User: A glutamate on a helix of my target, a glyoxalase from Bacillales, sits in a ring of nanobody side chains. How is the rest of the interface arranged?

Target: MNITDHFIPVFASNLESAVAHYEKITGKPSDRQWAIPEAELQLATVYPYVIVSGTEQALELAKNLRSVVYVDSMTELKAILATEGASIVRDQHGPVGPSIFVEHPDGTFIEYVEPQGP

Starting nanobody: EVQLLESGGGEVQPGGSLRLSCAASGFTFSDSAMSWYRQAPGKQREWVSVIFPDGITGYAESVKGRFTISRDNAKNTLYLQMSSLRAEDTAVYYCAKLDFFLISPHRYWGQGTLVTVKP

Backbone model:
């Protein structure tokens, strides 16, 4: 099992301003923007950052997320987590691939994704 | 297999009311966040309302105070009570199941039910 990529969450009150800021920092354009209106969140990636924008209340719920990590084998990851005292809080499939939300024993929350490529 | 089947659409006069239903199967309904979306002709699909497993609800500003989302976990059914309907509420209404991940949000959709508010 290998970690193949990661995203660093950053939290902001205004998506447009944050995108402009991180585009200047990284020298890269934003490559994806999306919304989760159910959670009052707007998001964008400016690699390696994932910008999470929303109201103060919405961000309070999201701030526990420390990282989004891509792995090459969800099956192997789950086998390891089962032996290490980590809790899978959510386990779902999405258009990117299998995804889990994990609380590690130290209290760190990480979203793990196995991307299903072409 | 996730299945969502909407019903209850129809034609109404302005100021009228309708109740939409969505029968759900193929997943644990009581553990899922459920949403309504709508799509007017020639427009993008837009979020209308959400209900979470703990009963917390949310509404788009355009429908707040006029629409009420509810769920019956014993019947695996989602509802949308619409009142004070306006012409701009004319759309196909979709039931949605949300898989809530920040990077990979995903929604399973029903077939939709048409609501027409006559001018």

Model: Every structure and binding verdict here is computed, and none is measured. Numbering runs sequentially along each chain, without an antibody scheme.

That glutamate is target E38. It hydrogen-bonds with binder S35 and Y37, forms a salt bridge with binder R107, and lies against binder W47, V50, F52 and L98. The nanobody's CDR3 loop spreads over a largely hydrophobic stretch of the target's strands. Each round edits the template, meaning the best binder design so far.

User: Round 1 is S35N+D99T. S35 in CDR1 bonds to target E38, and D99 in CDR3 touches target Q92. Better binder, worse binder, or equivalent?

Model: A worse binder, by prediction. No reliable pose emerges, so the new contacts are unknown. Asparagine may be too long for serine's place beside E38, but either edit could be responsible.

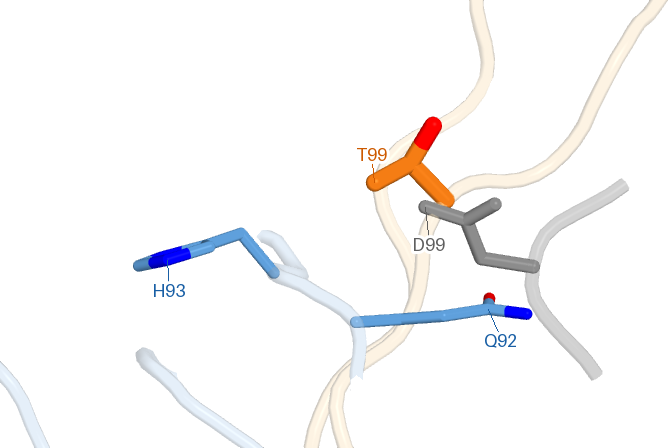
D99T overlaid on the template's pose near target Q92 and H93, with the old side chain gray, the new one orange and target residues blue. Only one of the repeated predictions is pictured each time, with dashes for its possible hydrogen bonds; the description keeps to bonds found in a majority of the models.

User: Round 2 is L98Y+F101K+L102G, all in CDR3. L98 touches target E38, F101 a patch including target R90 and F101, and L102 target L43 and L65. Is this an improvement?

Model: No, a predicted regression, and the binder cannot be placed with confidence. Trading a ring for a charge and removing the leucine side chain probably costs hydrophobic packing.

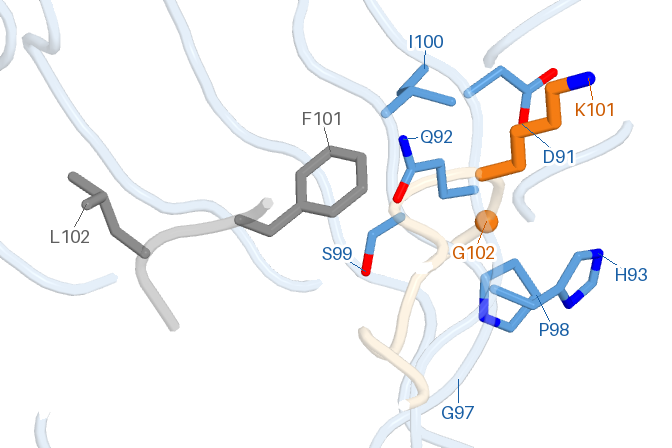
F101K+L102G overlaid on the template's pose, with target Q92, S99 and I100.

User: Round 3 is S35R+F52K+P105Y. S35 and CDR2's F52 meet target E38, while P105 in CDR3 rests on target W34 and I36. Keep or toss?

Model: Toss; modelled binding worsens. The pose is uncertain. Positive charges might seem to suit a glutamate, but arginine and tyrosine may crowd positions that hold small residues.

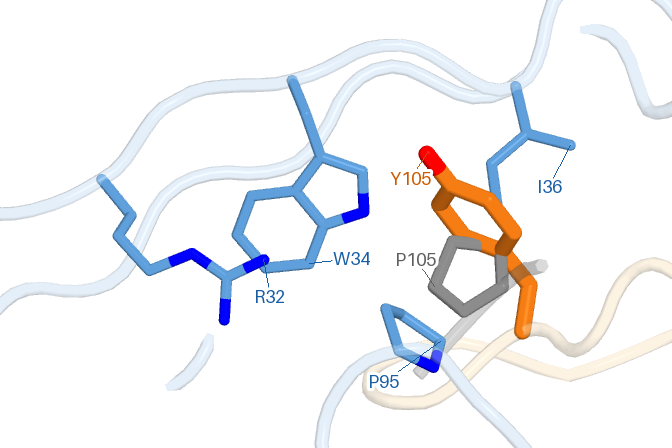
P105Y with target R32, W34, I36 and P95.

User: Round 4 is I56T+L102K. I56 in CDR2 has no steady target contact. L102 packs against target L43 and L65, and its backbone bonds to target W34 and E111. Does the pair favour or disfavour binding?

Model: It disfavours predicted binding and gives no dependable pose. Lysine may fit poorly in leucine's greasy surroundings in this template, though I56T cannot be excluded.

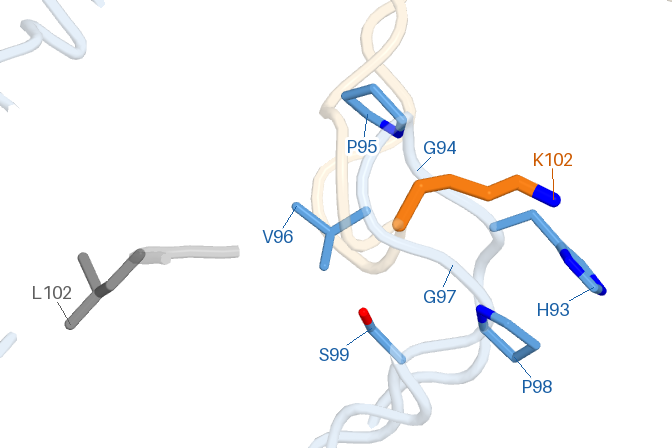
L102K overlaid on the template's pose, with target H93, P95 and S99.

User: Round 5 is L98I+P105V+H106Q. L98 touches target E38, P105 target W34 and I36, and H106 the target loop at G94 and P95. Would these CDR3 edits be worth keeping?

Model: Yes, predicted binding improves greatly, and this becomes the template. The pose shifts. I98 only grazes target E38, V105 rests on target I36, and Q106 lies against target R90 and Q92 while bonding to the backbone of target D91. Binder F101 leaves target Q92 and S99 and gains target V89 and F109, more suitable partners for a nonpolar ring. Removing proline's constraint may let the loop settle differently, but the edits share the credit.

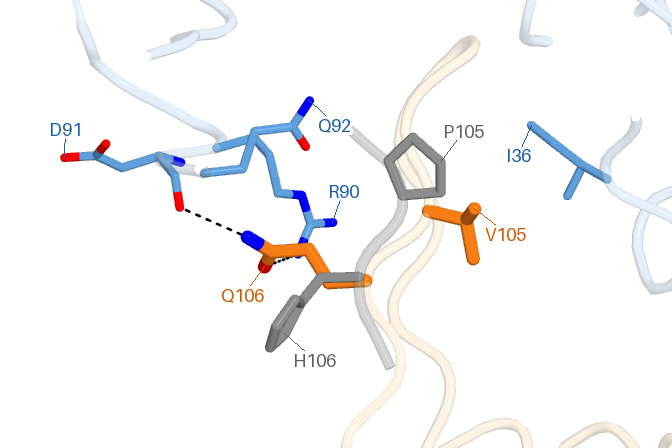
P105V+H106Q with target I36, R90, D91 and Q92, the old binder overlaid on the new pose.

User: Round 6 is G58R+L102K. G58 in CDR2 makes no lasting contact, and L102 now touches target N64, L65, F101 and F109. Gain, loss or no change?

Model: A large predicted gain, and both edits join the template. R58 forms a salt bridge with target E40 and bonds to the backbone of target E38. K102 packs against target A62, F101 and F109 and hydrogen-bonds to target N64 and the L61 backbone. Lysine's carbon chain probably stands in for leucine while its amine reaches polar partners. The same edit is in the losing round 4, so the pose or the accompanying edit seems to matter.

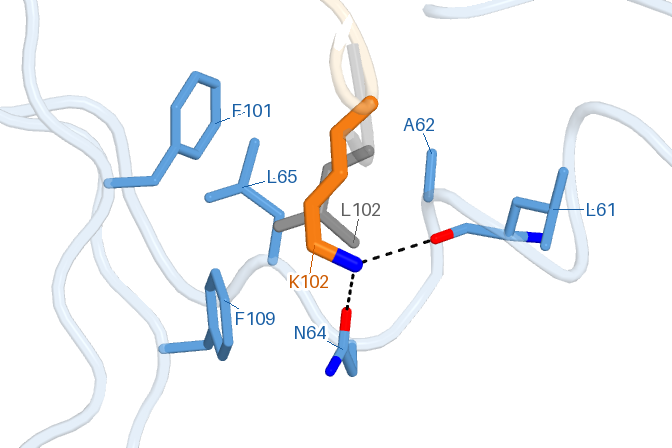
L102K with target L61, A62, N64, L65, F101 and F109.

User: Round 7 is F52E+R107Y. F52 just brushes target E38, and R107 in CDR3 forms the salt bridge to it. Better, worse, or equivalent?

Model: Far worse, as computed. E52 finds no steady partner, Y107 offers E38 a neutral hydrogen bond, and binder S35 loses its bond there. Removing a positive charge and adding a negative one nearby likely makes a poor home for a carboxylate.

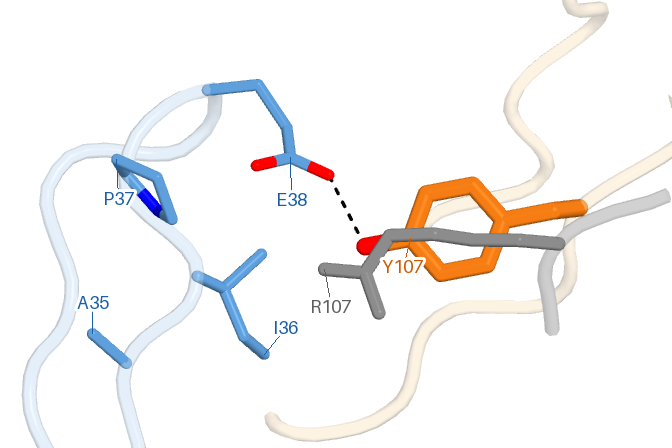
R107Y with target A35, I36, P37 and E38.

User: Round 8 is S35R+Q106L. S35 bonds to target E38, and Q106 now rests on target H93 and bonds to its backbone. Does binding improve?

Model: No, a large regression is predicted, with no trustworthy pose. Arginine may overfill the space beside E38, and leucine's side chain cannot make glutamine's hydrogen bond.

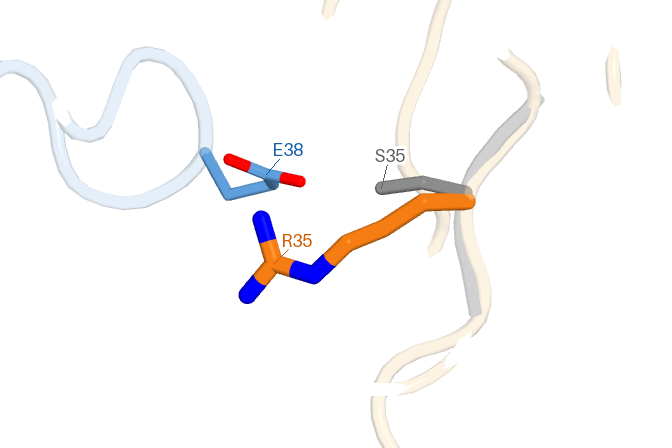
S35R overlaid on the template's pose, with target E38.

User: Round 9 is K102H+I103D+R107H. K102 bonds to target L61 and N64, I103 nestles among target L43, V52 and L65, and R107 pairs with target E38. Keep or toss?

Model: Toss; expected binding worsens sharply. The binder's placement is unresolved. Aspartate would put a charge in a hydrophobic patch, and the shorter, mostly neutral histidines probably cannot replace lysine and arginine.

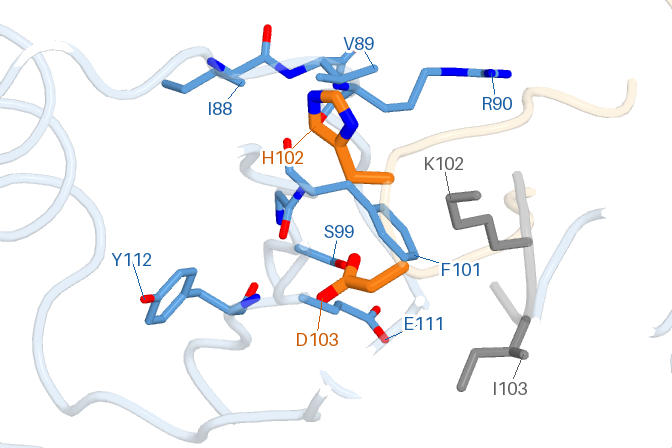
K102H+I103D overlaid on the template's pose, with target V89, R90, F101 and E111.

User: Round 10 is F100V+K102F+Q106N. F100 in CDR3 covers target I36, A39 and L41, with a backbone bond to target R90. K102 bonds to target L61 and N64, and Q106 to target H93. Favourable or unfavourable?

Model: Strongly unfavourable in the prediction. V100 reaches only target A39. F102 packs into lysine's site without its hydrogen bonds, and N106 bonds to target Q92 instead. Thinner packing and lost polar anchors may both contribute.

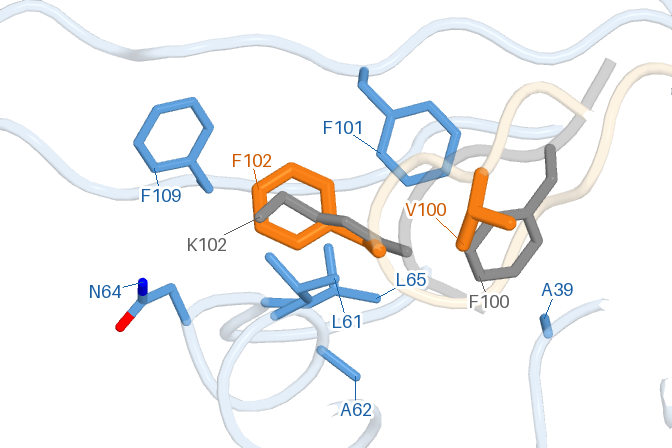
F100V+K102F with target A39, A62, N64, F101 and F109.

User: Round 11 is K102G+V105F. K102 lies across target A62, F101 and F109, and V105 touches target I36. Is the pair worth adopting?

Model: No, predicted binding declines steeply, and no convincing pose appears. Glycine removes all of lysine's side-chain contacts and may loosen the loop, while phenylalanine may be too bulky beside I36.

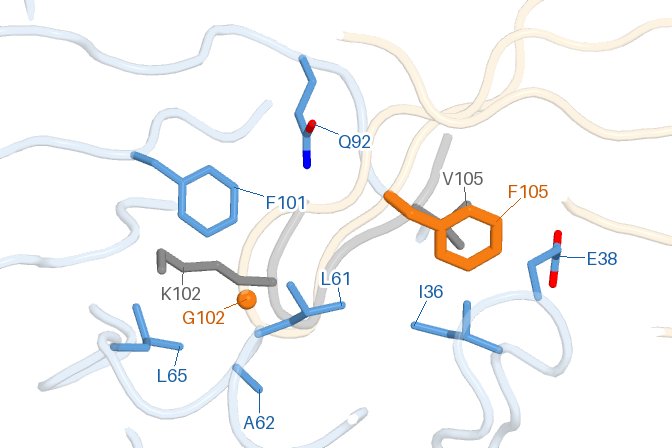
K102G+V105F with target I36, E38, L61, A62 and F101.

User: Round 12 is T57I+F101P. T57 in CDR2 has no regular partner, while binder F101 sits against target V89, R90, F101 and F109. Gain, loss or no change?

Model: A large computed loss, with the pose in doubt. Proline is the likelier cause, since it removes the ring and constrains the backbone, but it is not tested alone.

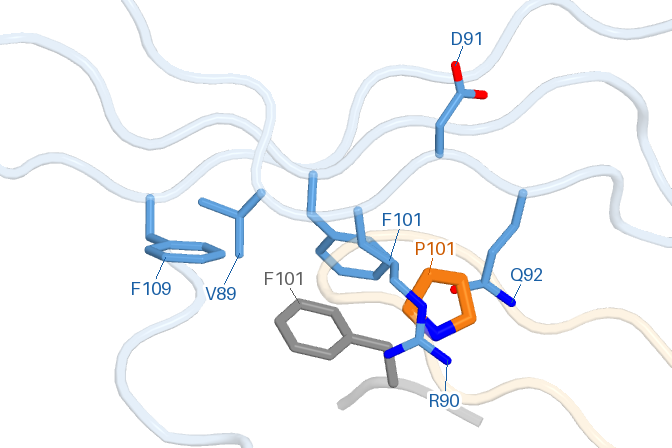
F101P overlaid on the template's pose, with target V89, R90, F101 and F109.

User: Round 13 is F101G+K102G+V105F. Binder F101 and K102 both lean on target F101 and F109, and V105 on target I36. Is this binder better, worse, or equivalent?

Model: Much worse, by prediction, and it cannot be positioned reliably. Adjacent glycines would probably leave the target's aromatic patch uncovered and make CDR3 floppier.

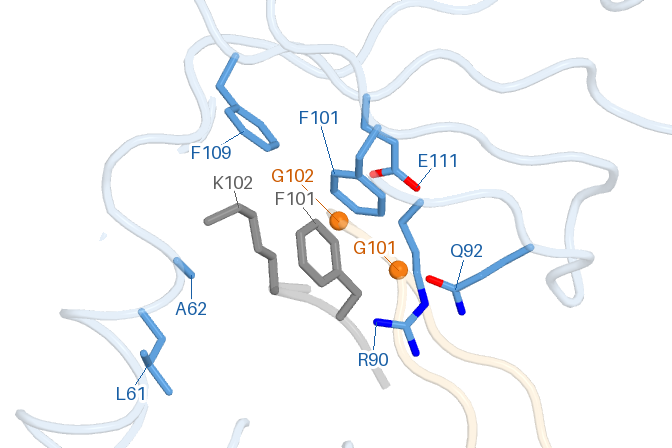
F101G+K102G overlaid on the template's pose, with target L61, R90, F101 and F109.

User: Round 14 is F52M+V105F. F52 skims target E38, and V105 rests on target I36. Does this represent an improvement?

Model: No, a large modelled regression. M52 has no stable contact. F105 keeps target I36 and also reaches E38, which loses its hydrogen bond from binder S35 and its packing with binder I98. The larger ring may disturb the arrangement around the glutamate, although F52M could contribute.

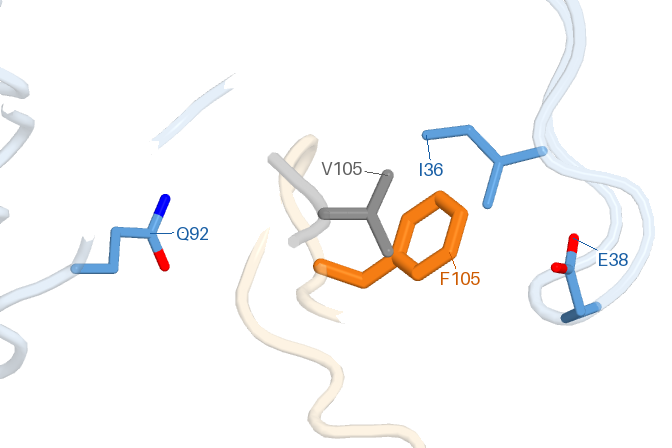
V105F with target I36, E38 and Q92.

User: Round 15 is F101K+K102G. Both old side chains touch target F101 and F109, and K102 also bonds to target L61 and N64. Keep or toss?

Model: Toss; predicted binding falls a long way, with no clear pose. A lysine one position earlier apparently cannot make up for losing both the ring and the existing lysine.

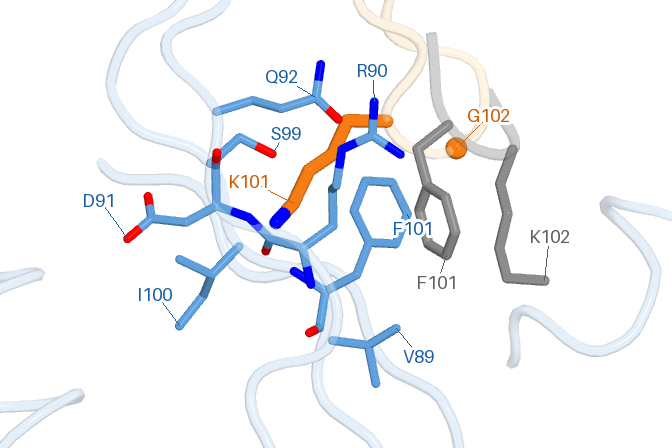
F101K+K102G overlaid on the template's pose, with target V89, R90, Q92 and F101.

User: Round 16 is K102F+I103L. K102 bonds to target L61 and N64, and I103 contacts target L43, V52 and L65. Does this favour or disfavour binding?

Model: It strongly disfavours computed binding. F102 packs broadly, and L103 keeps isoleucine's partners and adds target V50. Yet lysine's hydrogen bonds vanish, as do those from binder S35 and R58 to target E38. Extra hydrophobic contact seems not to repay those losses.

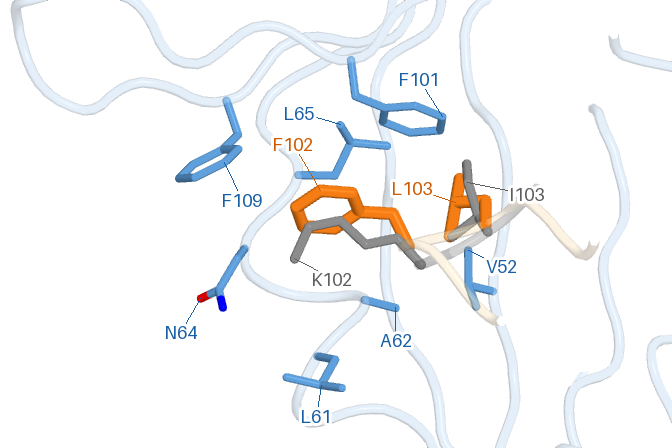
K102F+I103L with target V52, L61, N64, L65, F101 and F109.

User: Round 17 is I98P+F100L. I98 packs against target E38, and F100 against target I36, A39 and L41. Would these be worth keeping?

Model: No, predicted binding declines. P98 still touches E38, but L100 retains only target A39. Packing around E38 rearranges, with binder S35 and F52 gaining it and Y37 and W47 losing it. As with valine, the smaller residue at 100 probably cannot span the patch, and proline may also reshape the loop.

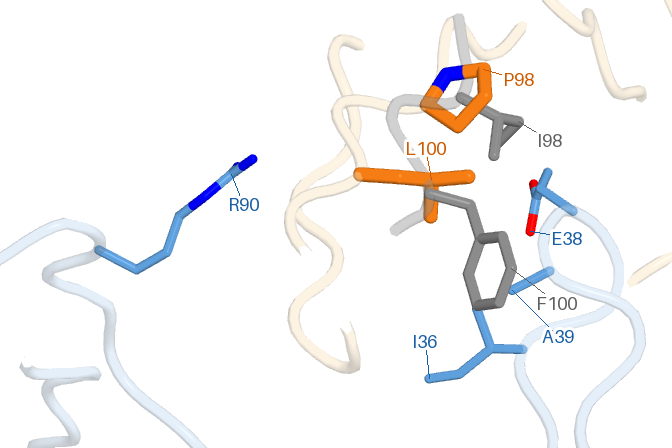
I98P+F100L with target I36, E38, A39 and R90, the old binder overlaid on the new pose.

User: Round 18 is R58Y+K102G. R58 engages target E40 and the E38 backbone, and K102 bonds to target L61 and N64. Gain, loss or no change?

Model: A large predicted loss, without a credible pose. Tyrosine cannot form the salt bridge and glycine has no side chain, so separate anchors probably fail together.

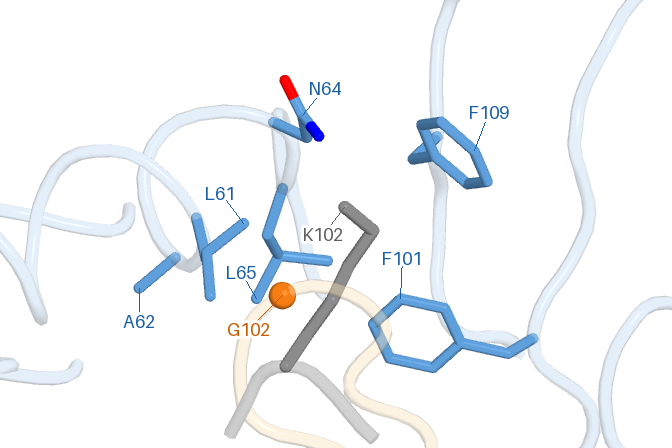
K102G with target L61, A62, N64, L65, F101 and F109.

User: Which design comes out best, and what does this target want?

Model: The round 6 template, carrying G58R+L98I+L102K+P105V+H106Q, is predicted to bind far better than the start and has a confidently modelled interface.

Its sequence: EVQLLESGGGEVQPGGSLRLSCAASGFTFSDSAMSWYRQAPGKQREWVSVIFPDGITRYAESVKGRFTISRDNAKNTLYLQMSSLRAEDTAVYYCAKIDFFKISVQRYWGQGTLVTVKP

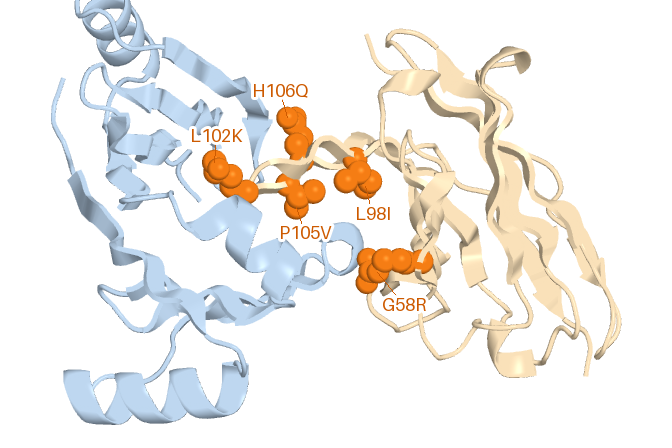
The whole final complex, with the target pale blue, the binder pale orange and side chains that differ from the start as orange spheres.

Because the edits come in groups, the preferences at single positions are inferences. The predictions favour a polar, positively charged setting for target E38 and E40: small S35 and framework Y37 as the binder's hydrogen-bond donors, R107 and R58 for salt bridges, and W47, V50 and I98 for packing.

Along CDR3, they favour a ring at 100 spanning target I36, A39 and L41, and another at 101 against target V89, F101 and F109. In the final pose, position 102 suits lysine, which packs along its length and bonds to target L61 and N64. Position 103 suits an aliphatic side chain among target L43, V52 and L65, position 105 a compact valine on target I36, and position 106 a glutamine that reaches the target's backbone.

The predictions go against designs that enlarge binder S35, give up arginine at 58 or 107, lose the ring at 100 or 101, put glycine or phenylalanine at 102, add a charge at 103, or place an aromatic residue at 105. Above all, they favour packing that leaves the hydrogen bonds and salt bridge to target E38 intact.